Changing a nanobody against ribonuclease VapC

The target is ribonuclease VapC from Bacteroidota, a member of a family of bacterial RNA-cleaving toxins. The site lies on helices spanning roughly residues ten to sixty, together with a loop between them, and mixes greasy side chains with several glutamates. All structures and binding effects described here were predicted by computer, and none was measured.

Target sequence: MSDERVLVDTNVLIHQINGDAAIEKLLQGKKVHISFITEVELLSFPGYTVEERAAVKAWLKEFVISDVNAGIKTIAIDLRSRYHLKLADAFVAATAAHWHIPLITQDKHFRKLKGEVELREV

Starting nanobody: QVQLQESGGGLVQAGGSLRLSCAASGNTSDIFIMGWYRQAPGKEREFVAGIISGFTFYADSVKGRFTISRDNAKNTVYLQMNSLKPEDTAVYYCAAGTYGRPSHYWGQGTQVTVSS

Modelled complex:
Amino acid sequence: MSDERVLVDTNVLIHQINGDAAIEKLLQGKKVHISFITEVELLSFPGYTVEERAAVKAWLKEFVISDVNAGIKTIAIDLRSRYHLKLADAFVAATAAHWHIPLITQDKHFRKLKGEVELREV
Amino acid sequence: QVQLQESGGGLVQAGGSLRLSCAASGNTSDIFIMGWYRQAPGKEREFVAGIISGFTFYADSVKGRFTISRDNAKNTVYLQMNSLKPEDTAVYYCAAGTYGRPSHYWGQGTQVTVSS
Repeated sequence: MSDERVLVDTNVLIHQINGDAAIEKLLQGKKVHISFITEVELLSFPGYTVEERAAVKAWLKEFVISDVNAGIKTIAIDLRSRYHLKLADAFVAATAAHWHIPLITQDKHFRKLKGEVELREV
Repeated sequence: QVQLQESGGGLVQAGGSLRLSCAASGNTSDIFIMGWYRQAPGKEREFVAGIISGFTFYADSVKGRFTISRDNAKNTVYLQMNSLKPEDTAVYYCAAGTYGRPSHYWGQGTQVTVSS
């Protein structure tokens, strides 16, 4: 496994599940991180059966899940106030910035953060 | 708007095998979890098998006998059913969970009948 770490947002993860070749190539051999935001989004689907929620929780253990900390909050406050980001986006970007990890995203809203976060657009 | 179409049901002798297919169409890009459920007459619908990416999970009653798989290129999920028992007789439904929606999409169902 490569030493390179990348952080993906929720949509990139969903499209990887669906077999997006560009995303699979970008993630090949890398240590994949997700924000606690993505964990919350994927576990909070109201329609899960007990079996499904347990399986999603188990599957998410394949990723390094980055929880919030004081540094991430400080960066999220700054990015949200300066770039008018939605709260969830601010935490995703702040997580990537805090750990100095490239953010893999299809969300064009992150383009304005090119000076703050290393972006890999797909 | 996801449409699910099951196929492959039918009549089979106990101990036999059958392969179900579920083709997804429409706005499939947000599907993150797919699975199979079944409903026997007079019983509630019950979970059979599910898949998220390459991660598979099964009801205890089918572990070791059924295998779920997904062909992303065809947007199709399969259920390989081996060592079938009369107790497996049911209508089998494909289900898909999509990111951002509160509930699953469901197929119309396909009948599986296992005779002794």

Residues are numbered sequentially along each chain, not by an antibody scheme. The starting nanobody used all three binding loops, CDR1, CDR2 and CDR3, and part of its framework. Each candidate was made from, and compared with, the best design so far, called the incumbent. Every change is in the binder.

The first candidate combined F55Y in CDR2 with P102S in CDR3 and ranked about level with the start. Binder Y55 lay against target A55 and W59, as the phenylalanine had, but lost target A58. Binder S102 kept the backbone hydrogen bond to target G47 and added contact with target P46. Neither change was kept.

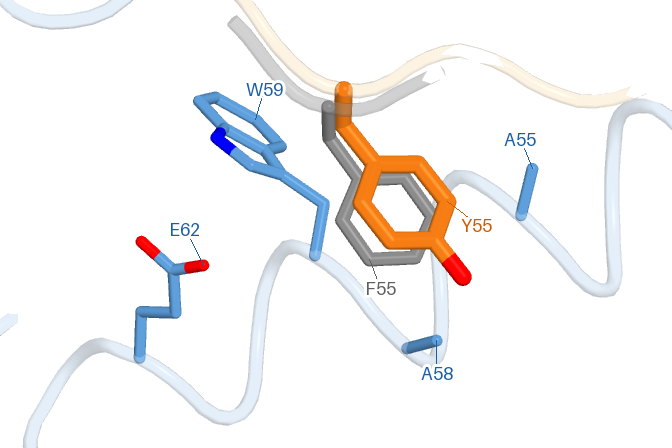
F55Y near target A55, A58, W59 and E62, with the old side chain gray, the new one orange and target residues blue. In every panel, a dashed line is a polar contact in that particular model; a bond that most other predictions lack is treated as absent in the text.

With S103D and H104L, both in CDR3, computed binding went down sharply, and the complex could not be modelled reliably. Binder H104 had rested on target F45 and G47 and hydrogen-bonded to target E52, while binder S103 only grazed the target's loop. Leucine cannot make that bond, and aspartate brings negative charge toward an acidic site, but their effects could not be separated.

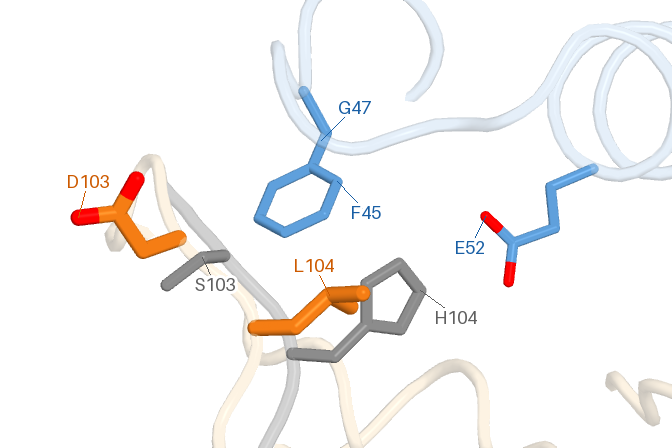
H104L and S103D with target F45, G47 and E52.

Pairing S29Y in CDR1 with P102T left the ranking essentially unchanged. Binder position 29 still bonded to target N18 through its backbone, which needs no particular side chain. Binder T102 held the backbone bond to target G47 and touched target P46. The start remained the incumbent.

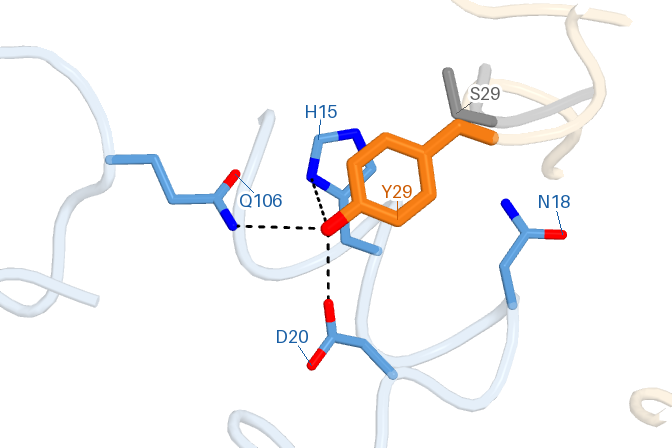
S29Y with target H15, N18, D20 and Q106.

A candidate carrying I52T in CDR2 and R101K in CDR3 ranked lower. Binder I52 had leaned on target W59, whereas the smaller, more polar threonine hardly reached it. Arginine and lysine at binder position 101 both merely brushed target F45, so lost hydrophobic cover on the tryptophan seems the likelier cause.

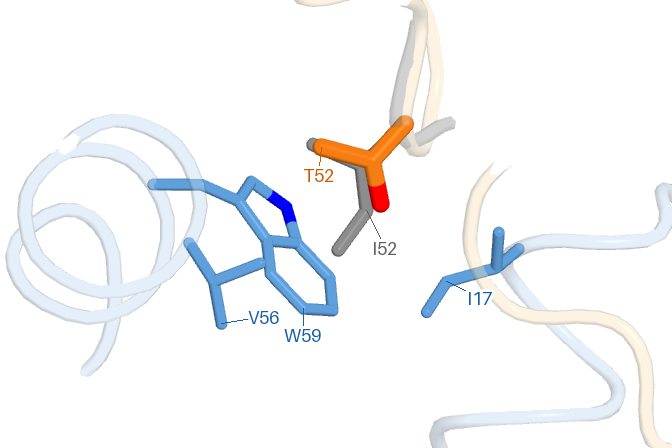
I52T with target I17, V56 and W59.

Predicted binding was much weaker with I33K in CDR1 and Y99E in CDR3, and no dependable pose emerged. Binder I33 had touched target E52, and binder Y99 had lain against target T10, I14 and E41, hydrogen-bonding to the last. A glutamate there would remove the ring and face another acid, a plausible penalty, though the lysine may also have contributed.

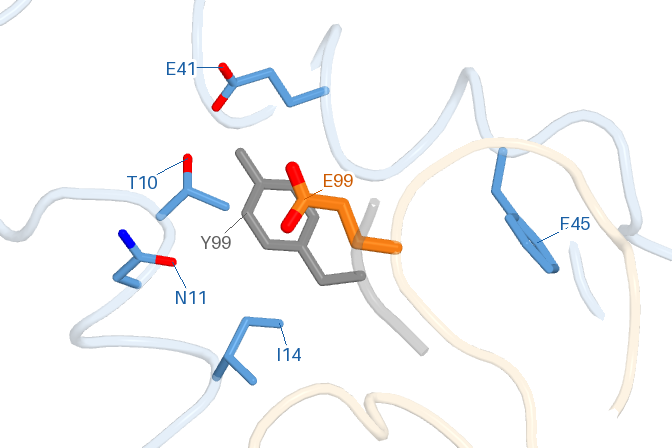
Y99E laid onto the earlier design's pose, with target T10, N11, I14, E41 and F45.

The CDR3 changes R101E and H104Y raised computed binding, and this candidate became the incumbent. Binder Y104 preserved the histidine's contacts with target F45 and G47 and its hydrogen bond to target E52, and now also pressed against that glutamate. Binder E101 stayed peripheral. Elsewhere, framework F47 of the binder gained contact with target E52, while binder I33, F55 and F57 each lost a contact. The longer aromatic side chain may have fitted better, but the gain belongs to the pair.

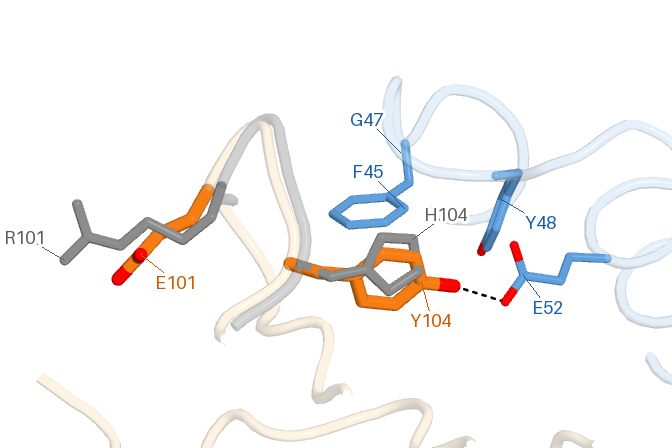
H104Y and R101E with target F45, G47, Y48 and E52.

Next came F32Y in CDR1, F55R in CDR2, and Y99F and Y104E in CDR3, which together ranked far lower. The model gave no trustworthy placement. All four positions had held rings against the target, with binder F32 sitting among target I14, F45 and Y48. Y104E was a natural suspect, since it swapped a hydrogen-bond donor to target E52 for a like charge.

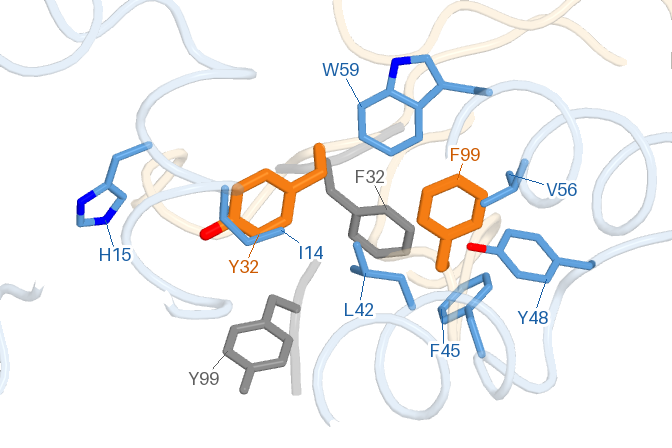
Y99F and F32Y laid onto the earlier design's pose, with target I14, H15, L42, F45, Y48, V56 and W59.

Computed binding also fell steeply with the CDR1 pair D30G and F32R, again without a reliable pose. Binder D30 had only skirted target N11, I14, H15 and N18. Arginine at binder position 32 would put a charge into the greasy patch the phenylalanine had occupied, and glycine may have loosened the loop.

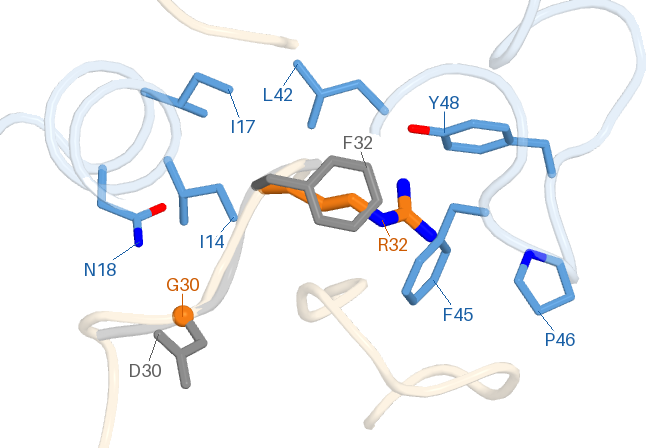
F32R and D30G with target I14, I17, N18, L42, F45, P46 and Y48.

F32Y, F55R and Y99F were then tried with G97I in CDR3, and predicted binding was stronger. Binder Y32 contacted target I14, L42 and Y48, and its hydroxyl allowed a hydrogen bond to Y48. Binder R55 lay along target A58 and W59 and formed a salt bridge with target E62. Binder I97 reached target F45 and Y48, where glycine had offered almost nothing. Binder F99 gave up the bond to target E41 but stayed against it and added target N11 and L42. Binder D30 also gained a hydrogen bond to target H15.

All four changes entered the incumbent. Three had been in the much lower-ranked set containing Y104E, so the difference lay in keeping Y104, adding I97, or both. Individual changes cannot be judged from one combination.

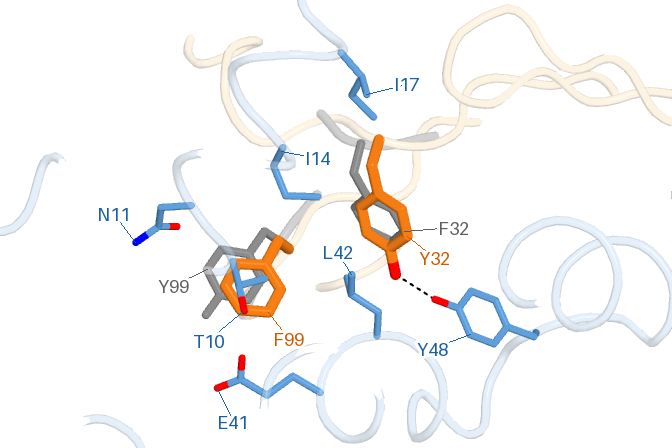
F32Y and Y99F with target T10, N11, I14, I17, E41, L42 and Y48.

T98V and P102D in CDR3 ranked higher still and were carried forward. Binder P102 had by now lost steady contact with the target, and the aspartate settled against target P46. Neither residue at binder position 98 made a lasting contact. So small a difference at the interface does not clearly explain the gain.

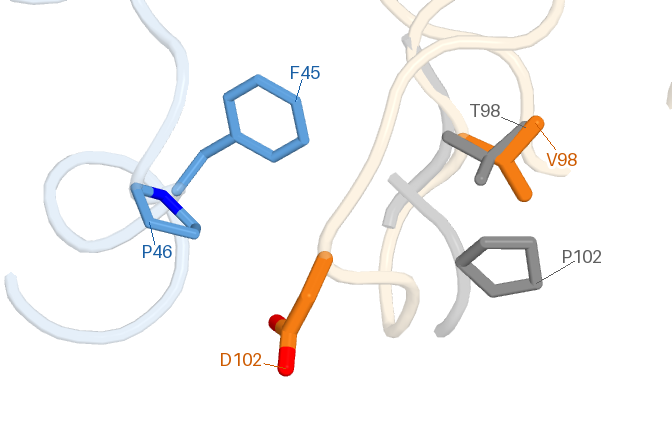
P102D and T98V with target F45 and P46, the old binder laid onto the new pose.

A candidate with I31H in CDR1, R55M in CDR2, and D102L and S103V in CDR3 ranked much lower and could not be placed with confidence. Methionine could not form binder R55's salt bridge to target E62. However, binder I31 had bonded through its backbone to target N18, D102 had touched target P46, and S103 had grazed target F45, so the cause remained open.

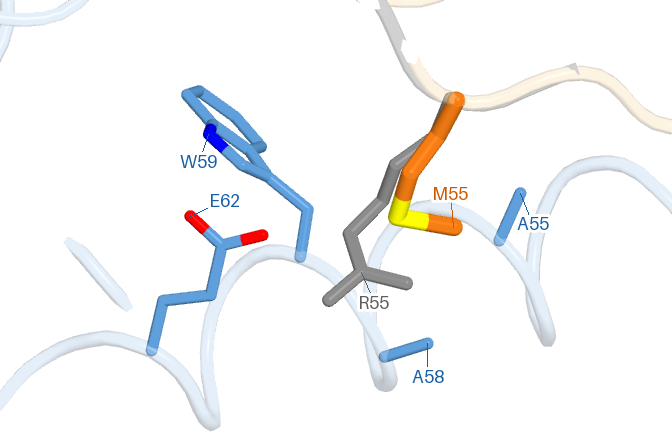
R55M laid onto the earlier design's pose, with target A55, A58, W59 and E62.

D102E with Y104L made little difference to computed binding, and the incumbent stayed. Binder E102 drew back from target P46. Binder L104 touched only target F45, losing the tyrosine's hydrogen bonds to target E52 and the backbone of target G47, while binder F47 and I52 picked up contacts. Those bonds were apparently dispensable here, which cautions against blaming leucine alone for the earlier drop with S103D and H104L.

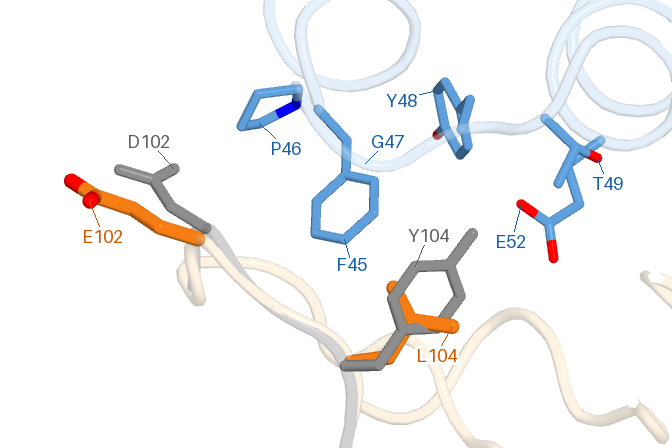
Y104L and D102E with target F45, P46, G47, Y48, T49 and E52.

The combination of S29Y and Y104S likewise ranked about even and was set aside. Binder S104 scarcely reached target F45. Binder Y29, however, kept its backbone bond, lay against target H15 and hydrogen-bonded to target D20 and Q106. Gains in CDR1 may have offset losses in CDR3, or both may have mattered little.

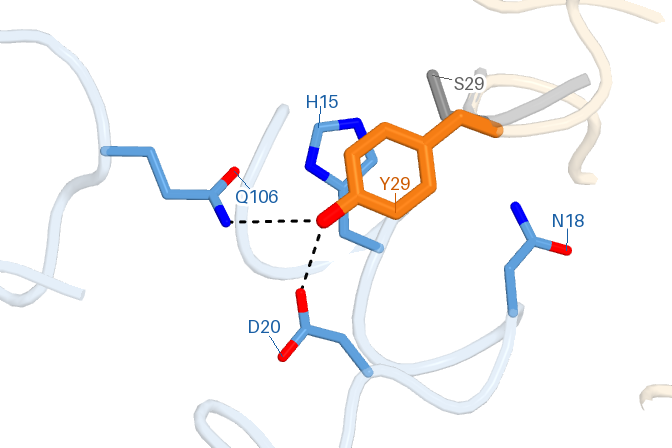
S29Y with target H15, N18, D20 and Q106.

Predicted binding weakened with S53D in CDR2 and Y104W. Binder D53 kept the serine's contacts with target I17 and W59 and added a hydrogen bond to W59, but its charge sat close to target E62. Binder W104 touched target F45 and E52 without the tyrosine's hydrogen bonds. Since other candidates had tolerated losing those bonds, repulsion or the tryptophan's bulk seems more likely responsible.

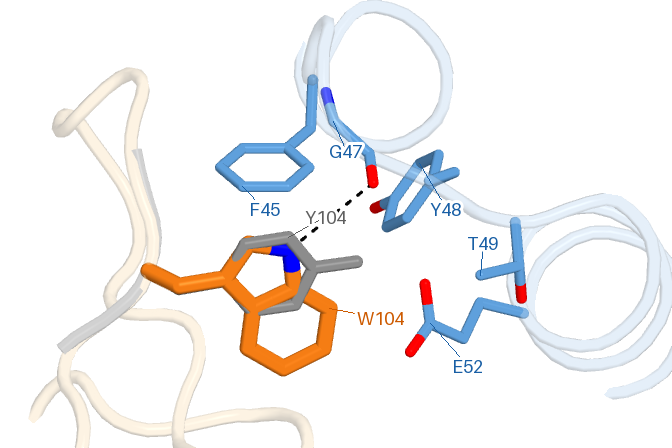
Y104W with target F45, G47, Y48, T49 and E52.

I31L and I33V in CDR1, together with S53I and S103G, sent computed binding far down. Binder L31 retained the backbone bond to target N18, and binder positions 33 and 103 stayed marginal. Binder I53 touched target I17 but no longer target W59. These modest shifts do not account for so large a fall.

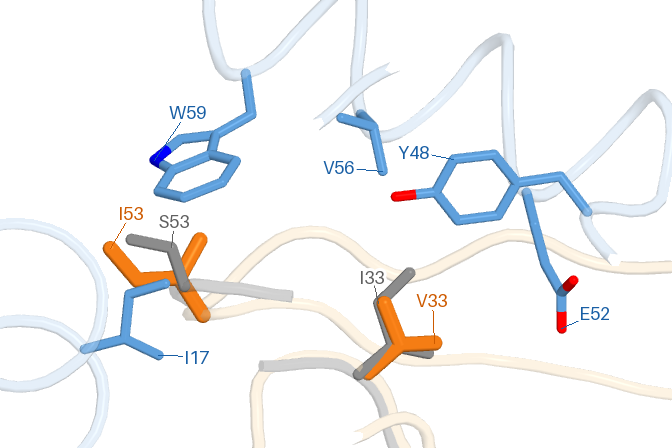
S53I and I33V with target I17, Y48, E52, V56 and W59.

The set S29W, Y32R, S53G and F99P ranked far below the incumbent and yielded no credible pose. It removed both binder rings, Y32 and F99, that had covered target I14 and L42, along with the serine beside target W59. Arginine would again meet a greasy patch, and proline could distort CDR3, though no single change was isolated.

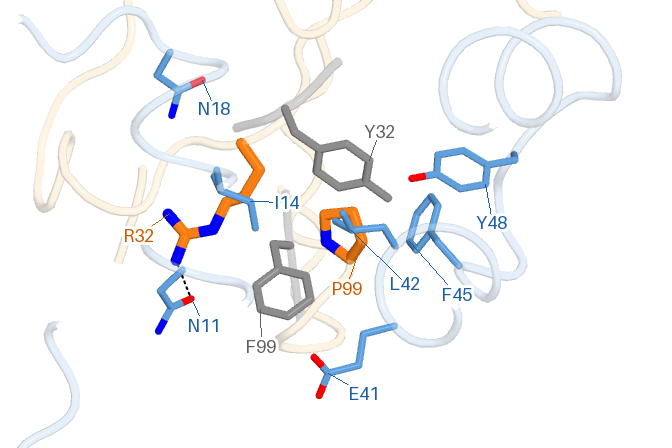
Y32R and F99P with target N11, I14, N18, E41, L42, F45 and Y48.

With Y32L and F99W, predicted binding held about steady, so neither was adopted. Binder L32 lost the hydrogen bond to target Y48 but kept the hydrophobic contacts and reached target W59. Binder W99 covered the same surface as the phenylalanine and hydrogen-bonded to target N11. This suggested that nonpolar bulk mattered more here than the exact side chain.

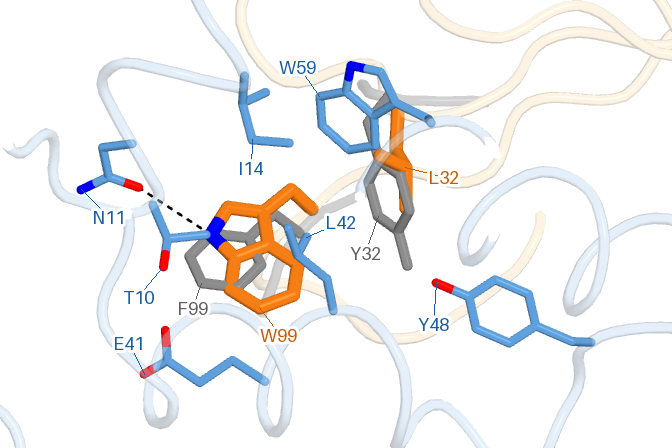
F99W and Y32L with target T10, N11, I14, E41, L42, Y48 and W59.

The best design overall carried F32Y, F55R, G97I, T98V, Y99F, R101E, P102D and H104Y. It ranked far higher than the start, with a confidently predicted interface.

Final nanobody: QVQLQESGGGLVQAGGSLRLSCAASGNTSDIYIMGWYRQAPGKEREFVAGIISGRTFYADSVKGRFTISRDNAKNTVYLQMNSLKPEDTAVYYCAAIVFGEDSYYWGQGTQVTVSS

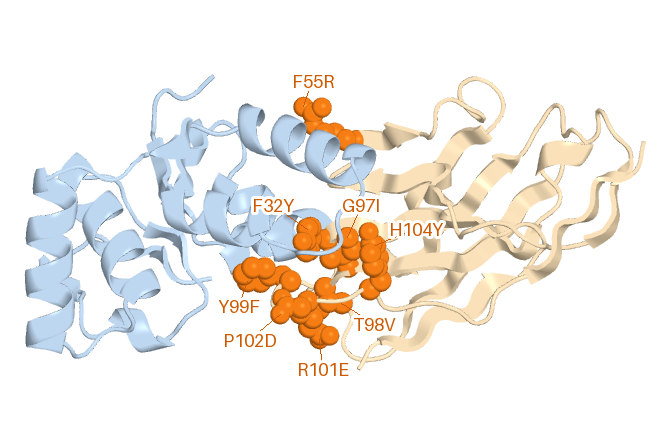
The whole final complex, with the target pale blue, the binder pale orange and side chains that differ from the start as orange spheres.

For this target, the predictions favor hydrophobic cover over target I14, L42, F45 and Y48: an aromatic residue or leucine at binder position 32, an aromatic at 99, and isoleucine at 97. Around target W59 they favor binder I52, a small neutral residue at 53, and an arginine at 55 that can reach target E62. Tyrosine at binder position 104 suits target E52 and the neighboring loop, although leucine and serine were tolerated in some combinations. The best design also retained backbone bonds from binder positions 29 and 31 to target N18, and contacts from binder Y37, F47 and F57 around target T49, E51 and E52.

The predictions argue against arginine at binder position 32 and against acids at 53, 99 or 104, which face target glutamates. Acids were accommodated at the peripheral positions 101 and 102. Because every candidate combined changes, these preferences remain inferences.